The target is the integration host factor-like helix-two turn-helix domain-containing protein from Rhodococcus.

Target sequence: MARARMLQQLKASQIGVRDVLDAADRDEILARIKVVDLMKSLPGVGPVGAQRLLDGIGIDSARRLGGLRARQRQQLIDATTYPIQWRKKFR

Starting minibinder sequence: MEEYKKRLEEYLEYGTKKGAMSLEEQYKFLKELNHKIDQRADELDASEEDPEENEREIAMGDELQQQIGEALKRVYALMDAQQ

In silico complex, binder last:
């Protein structure tokens, strides 16, 4: 229920990465989502773009949402809150 | 984390120079170093032996991973420019 629905909402730009991370704090199923799979659910981001985005902020692609350290969480939010150059670079 | 800091400093000073490392070698080095730092940070986070020291070491690791991220961005930019 929550996993597929939230990832679809993220792909449709109805919610942001912060919204999914906040939900994952309270839902163990969401906490187990791999961060790379979250990135691939962003509009315009494919598998290569997801990997490059995570590399650029020093986050291992195998990490799960519940395992992000505070720095990693904030950088992920910052990198995905504005549609910056990453959408052009990570297509 | 001091060992990983020294390895990153050596890479930034010598490994980035023309002819020292191919871009693929730089990419693999940075990814491996980032992974080792991540593993060490997880070990420290799970340890209860000295939580204040562990937090300082984890913060150092976070800083190193940010620097590695910036280095990887430069490697990607250089790879793209070779087309």
């Amino acid at each position: 229920m929550a996993r597929a629905r939230m990832l679809q909402q993220l792909k449709a730009s109805q919610i942001g990465v912060r919204d999914v991370l906040d939900a994952a704090d309270r839902d163990e199923i969401l906490a187990r989502i791999k961060v790379v799979d979250l990135m691939k659910s962003l509009p315009g981001v494919g598998p290569v773009g997801a990997q490059r985005l995570l590399d650029g902020i020093g986050i291992d692609s195998a990490r799960r949402l519940g395992g992000l350290r505070a720095r990693q969480r904030q950088q992920l939010i910052d990198a995905t809150t504005y549609p910056i150059q990453w959408r052009k670079k990570f297509r | 984390m001091e060992e990983y800091k020294k390895r990153l400093e050596e890479y930034l000073e010598y490994g980035t120079k023309k002819g020292a490392m191919s871009l693929e070698e730089q990419y693999k080095f940075l990814k491996e170093l980032n992974h080792k730092i991540d593993q060490r940070a997880d070990e420290l986070d799970a340890s209860e032996e000295d939580p204040e020291e562990n937090e300082r070491e984890i913060a150092m690791g976070d800083e190193l991973q940010q620097q590695i991220g910036e280095a990887l961005k430069r490697v990607y930019a250089l790879m793209d420019a070779q087309q």

Every structure and every effect described here is a computed prediction, not a measurement.

Trial 1. True or false: relative to the starting design, the binder swap G69H would favor binding to the target.

Prediction: False; it would strongly disfavor binding. Gly69, in the binder's third helix, lightly brushes the target's Asp55, Gly56, Ile57 and Gly58. With histidine there, the binder cannot be placed on the target with confidence. A likely reason is that the close approach leaves no room for a ring.

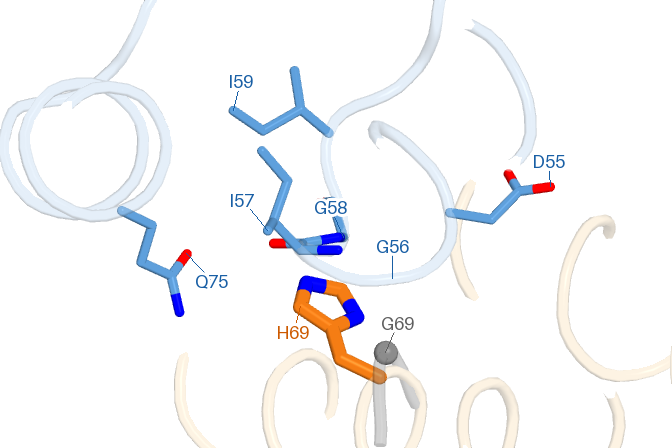
G69H beside target residues Asp55 to Ile59 and Gln75, with the old side chain gray, the new one orange and the target's residues blue. These views use one predicted model apiece and draw its polar contacts as dashes; the description keeps to bonds found in a majority of the models.

Trial 2. Does N34D sacrifice binding strength?

Prediction: Yes, a great deal of it. Asn34, in the binder's second helix, rests against the target's Gly58. Aspartate hardly reaches that residue, and binder Asp62 also stops packing against target Arg71. Since asparagine and aspartate are nearly the same size, the new negative charge is the likely culprit, perhaps because the target's Asp60 is nearby.

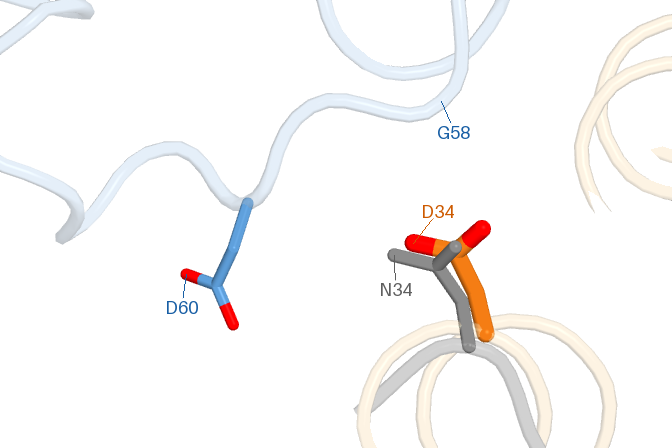
N34D with the target's Gly58 and Asp60.

Trial 3. Would trading the running best, still the starting design, for the K73Y variant improve our binder?

Prediction: No, it is a setback. Lys73, in the binder's third helix, lies against target Gly56. Tyrosine keeps that contact and adds the target's Lys89 and Phe90, so the contacts alone do not explain the loss.

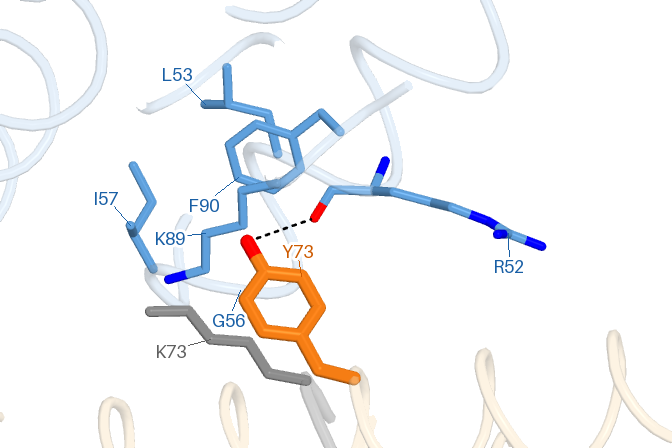
K73Y among target residues including Gly56, Lys89 and Phe90.

Trial 4. Could Q65W boost the binder's affinity for the target?

Prediction: No, it likely reduces binding sharply. From the third helix, binder Gln65 hydrogen-bonds to the target's Arg69 and Arg71. Tryptophan is much bulkier and has no side-chain oxygen to accept such bonds, which may be why no reliable bound arrangement emerges.

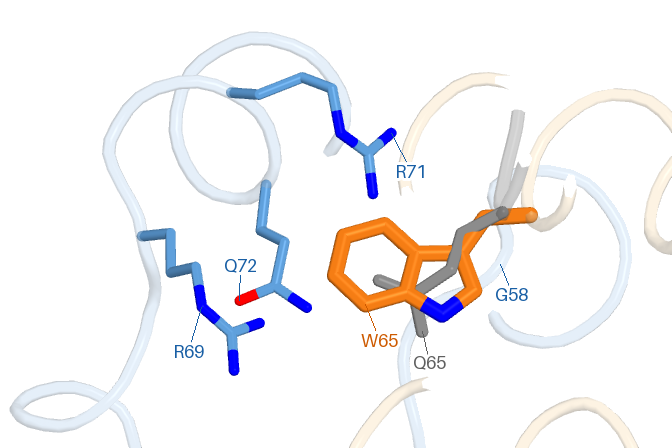
Q65W with the target's Gly58, Arg69, Arg71 and Gln72.

Trial 5. True or false: relative to the running best, I58T would favor binding.

Prediction: False; binding would be about the same. Ile58, in the binder's third helix, only grazes target Arg69, and the smaller, more polar threonine does likewise. So faint a contact seems to leave little preference between them. Isoleucine stays.

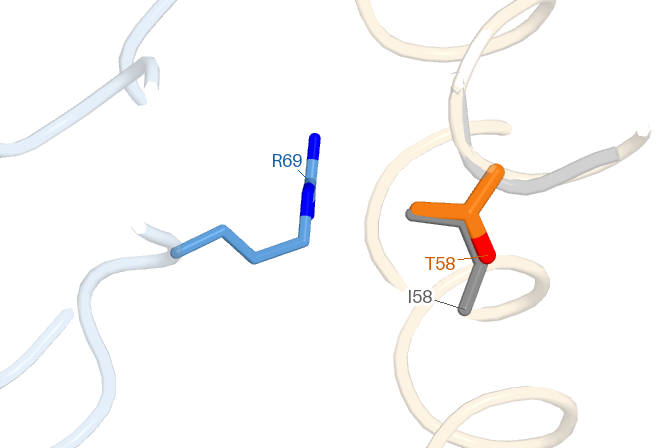
I58T beside the target's Arg69.

Trial 6. Does Q65R sacrifice binding strength?

Prediction: Yes, and heavily. The way the binder docks becomes uncertain. Where its neutral Gln65 hydrogen-bonds to target Arg69 and Arg71, arginine would bring a longer, positive side chain to positive partners. As with tryptophan, we can infer a poor match in both size and chemistry.

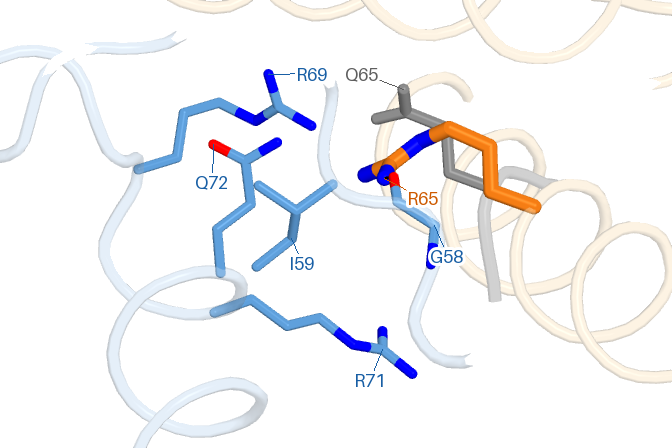
Q65R among target residues including Arg69, Arg71 and Gln72.

Trial 7. Would replacing the running best with the G69Y variant give us a better binder?

Prediction: No, it is a large setback. Binder Gly69 skims the target from Asp55 to Gly58, whereas tyrosine yields no dependable model of the complex. Two different rings now give the same result, supporting the idea that space here is tight.

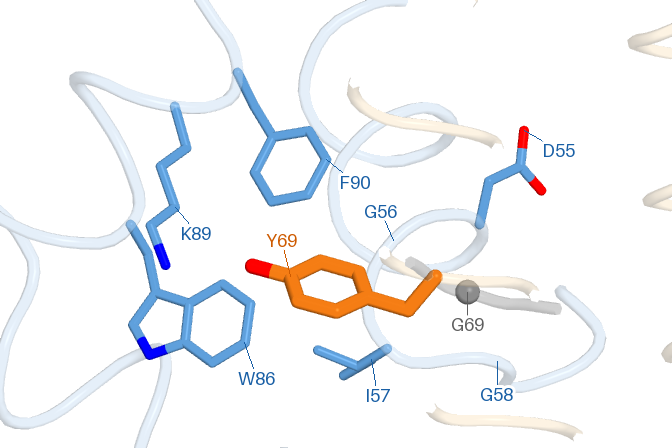
G69Y with target residues Asp55 to Gly58, Trp86, Lys89 and Phe90.

Trial 8. Could N34Y strengthen the binder's hold on the target?

Prediction: No, it likely weakens it greatly. Binder Asn34 sits against Gly58 in a target loop, and with tyrosine the complex is too uncertain for contacts to be read. Plausibly, the ring is too large to fit against that loop.

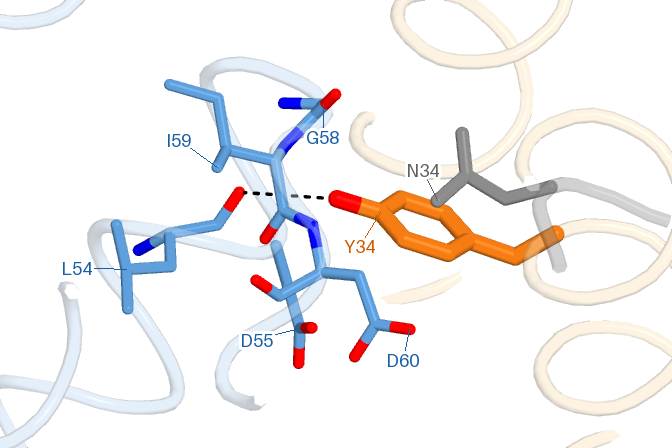
N34Y with the target's Leu54, Asp55, Gly58, Ile59 and Asp60.

Trial 9. True or false: K31N would favor binding compared with the running best.

Prediction: False; it would disfavor binding. Lys31, in the binder's second helix, lies along target Asp55 and forms a salt bridge with it. The shorter, neutral asparagine scarcely meets Asp55. Binder His35 gains packing against target Asp60, but that apparently cannot replace the charge pair.

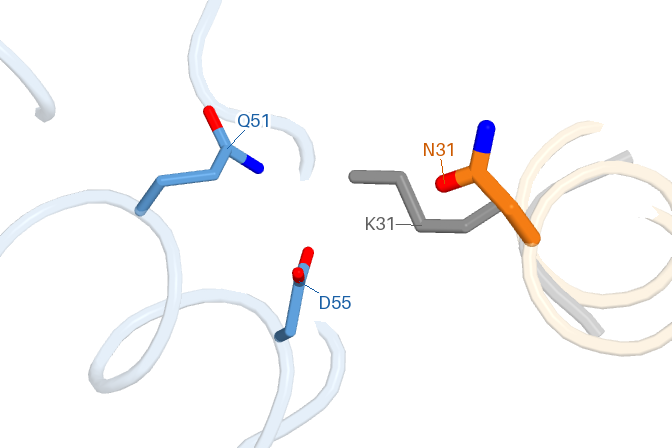
K31N with the target's Gln51 and Asp55.

Trial 10. Does D38W give up binding strength?

Prediction: Yes, strength is lost. Asp38, in the binder's second helix, forms salt bridges with target Arg63 and Arg69 and a hydrogen bond with target Gln72, though it sits near the like charge of target Asp60. Tryptophan packs against all of these and target Ile59, and hydrogen-bonds to the backbone of target Gly58.

Elsewhere, binder Ile58 settles against target Arg69 and binder Asp62 hydrogen-bonds to target Gln72, but binder Asn34 loses its packing on the target's Gly58. That loss and the missing salt bridges may outweigh the gains.

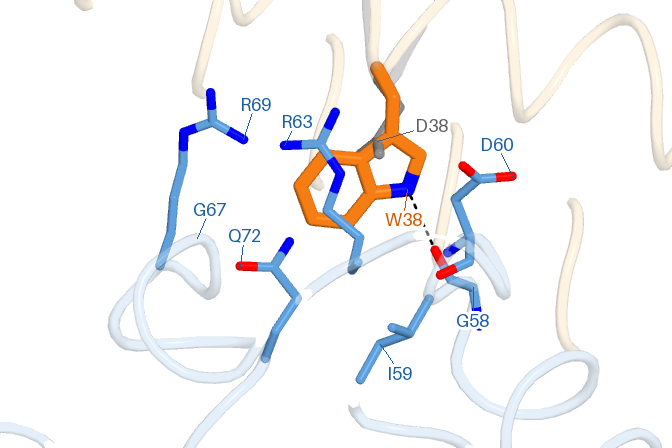
D38W among target residues including Gly58, Asp60, Arg63, Arg69 and Gln72.

Trial 11. Would moving from the running best to the K73H variant improve our binder?

Prediction: No, it is a step back. Histidine gives up the lysine's contact with target Gly56, instead leaning on the target's Lys89 and Phe90 and hydrogen-bonding to that Lys89. Both rings tried here reach this pair without benefit, so lysine's charge or flexibility may matter more.

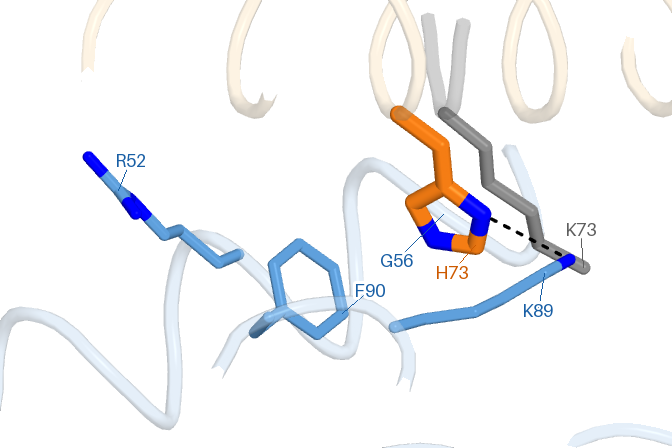
K73H with the target's Arg52, Gly56, Lys89 and Phe90.

Trial 12. Could D38T boost affinity for the target?

Prediction: Yes, it likely boosts binding, and this variant becomes the running best. Threonine packs against the target's Asp60 and Arg63, giving up the aspartate's salt bridges and hydrogen bond. Target Arg69 also loses its bonds to binder Asp62 and Gln65, but gains a backbone hydrogen bond with binder Ala41 and contact with binder Asp45. Binder Lys31 adds a hydrogen bond to target Ser61.

Why might threonine help when tryptophan does not? Both remove the repulsion with target Asp60, but threonine probably does so without crowding its neighbors.

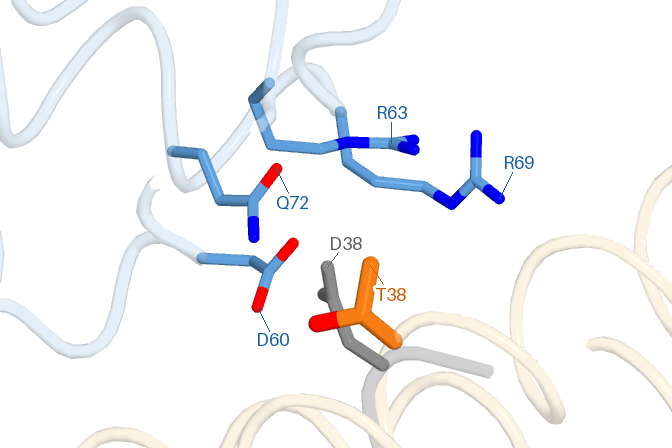
D38T with the target's Asp60, Arg63, Arg69 and Gln72.

Trial 13. True or false: added to the running best, which now carries D38T, L72F would favor binding.

Prediction: True, and the swap is kept. At this position in the binder's third helix, leucine and phenylalanine both rest on target Asp55, while binder Lys31 loses its packing there after the swap. The flat ring may fill the space better, but the contacts show no clear cause.

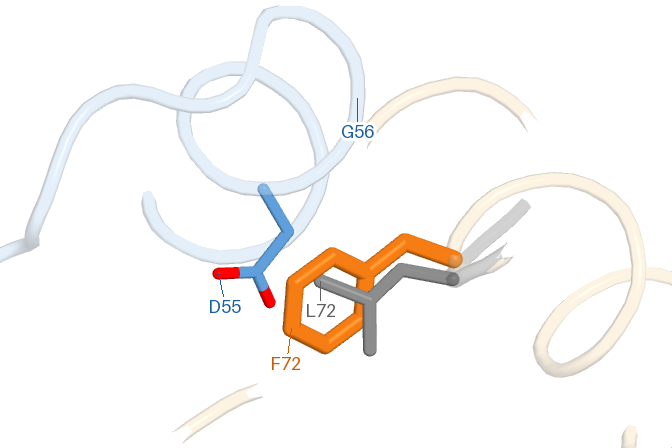
L72F with the target's Asp55 and Gly56.

Trial 14. Does T38R sacrifice binding strength?

Prediction: Yes, it does, so threonine stays. Arginine still touches the target's Asp60 and Arg63 and even forms a salt bridge with the former, but it brings positive charge close to the latter. As with tryptophan, binder Asn34 stops packing against target Gly58. Between opposite charges, a small neutral side chain seems the best compromise.

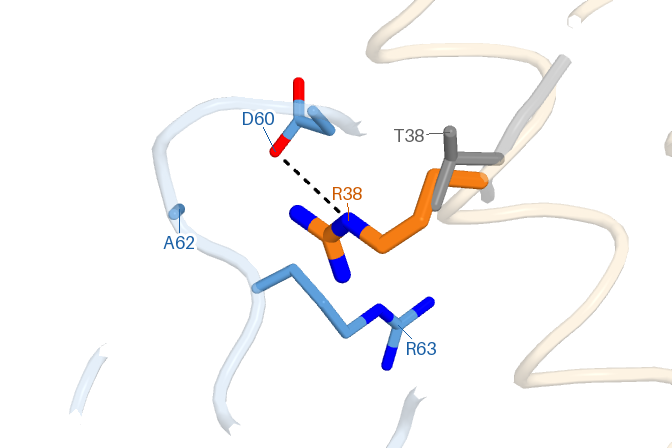
T38R with the target's Asp60, Ala62 and Arg63.

Trial 15. Would exchanging the running best for its Y76H variant improve our binder?

Prediction: Yes, it is an improvement, and Y76H joins D38T and L72F. In the binder's third helix, histidine preserves the tyrosine's packing against target Arg52 and Asp55 and its hydrogen bond to Asp55. What is new is a hydrogen bond from binder Tyr27 to that same aspartate. Perhaps the smaller ring lets it approach.

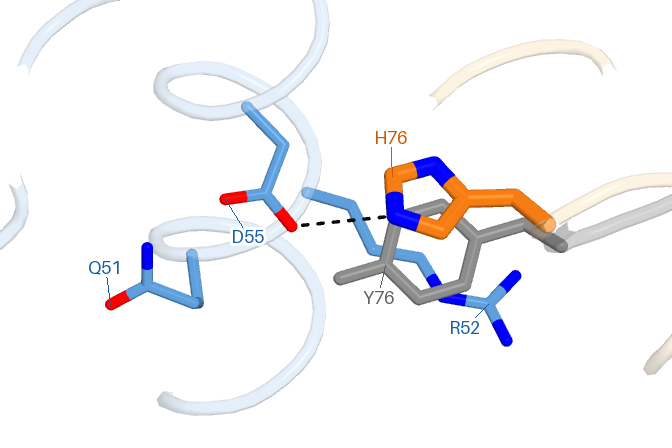
Y76H with the target's Gln51, Arg52 and Asp55.

Trial 16. Could H35Y raise the binder's affinity?

Prediction: No, it likely lowers it. His35, in the binder's second helix, both packs against target Asp60 and hydrogen-bonds to it, whereas tyrosine makes only glancing contact. Binder Thr38 and Gln65 gain packing against target Arg63 and Gly58, respectively, but this seems too little to compensate.

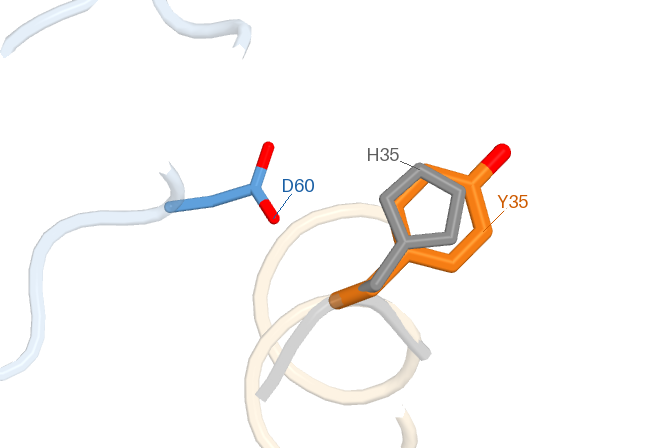
H35Y beside the target's Asp60.

Trial 17. True or false: relative to the running best, N34S would favor binding.

Prediction: False; it would disfavor binding. In the running best, binder Asn34 rests on target Gly58 and hydrogen-bonds to its backbone. Serine does neither and merely brushes target Asp60, although binder Gln65 picks up contact with that glycine. Serine is probably too short, just as tyrosine seems too large and aspartate unsuitably charged.

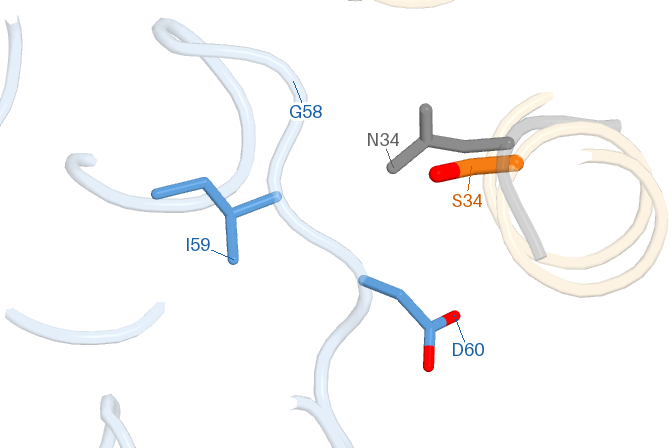
N34S with the target's Gly58, Ile59 and Asp60.

The best design overall carries D38T, L72F and Y76H. It is predicted to bind far better than the starting design, and its interface is modelled with confidence.

Final sequence: MEEYKKRLEEYLEYGTKKGAMSLEEQYKFLKELNHKITQRADELDASEEDPEENEREIAMGDELQQQIGEAFKRVHALMDAQQ

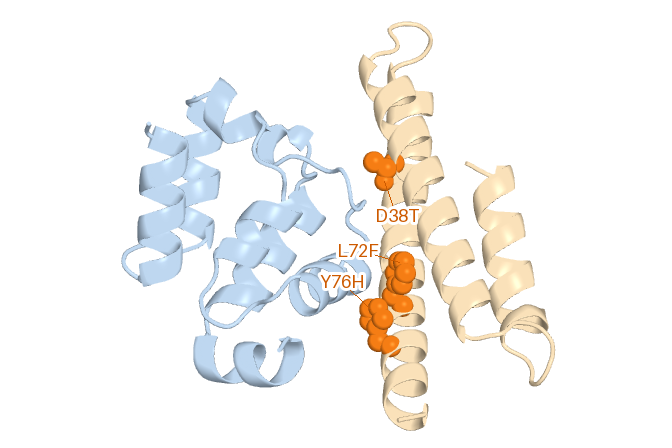
The final complex, with the target pale blue, the binder pale orange and the side chains changed by D38T, L72F and Y76H as orange spheres.

So what does this target want from a binder? The predictions favor two helices that surround its Asp55 and follow the loop from its Gly58 to its Arg63. At the target's Asp55, they favor a salt bridge from binder Lys31, aromatic packing from Phe72, and hydrogen bonds from Tyr27 and the compact ring of His76. Along the loop, they favor the binder's neutral amide Asn34, its hydrogen-bonding His35 and its small, uncharged Thr38. Binder Lys73 is preferred over either ring tried beside target Gly56. Binder Asp42, Asp62 and Asp80 pair with target Arg63, Arg71 and Arg52, respectively, though no trial changes these aspartates.

What should a binder avoid? The predictions disfavor rings in place of its Gly69, tryptophan or arginine in place of its Gln65, bulk or charge at its position 38, and every replacement tried for its Lys31, Asn34 and His35. Overall, they favor side chains that suit the local space and charge over those that simply touch more of the target.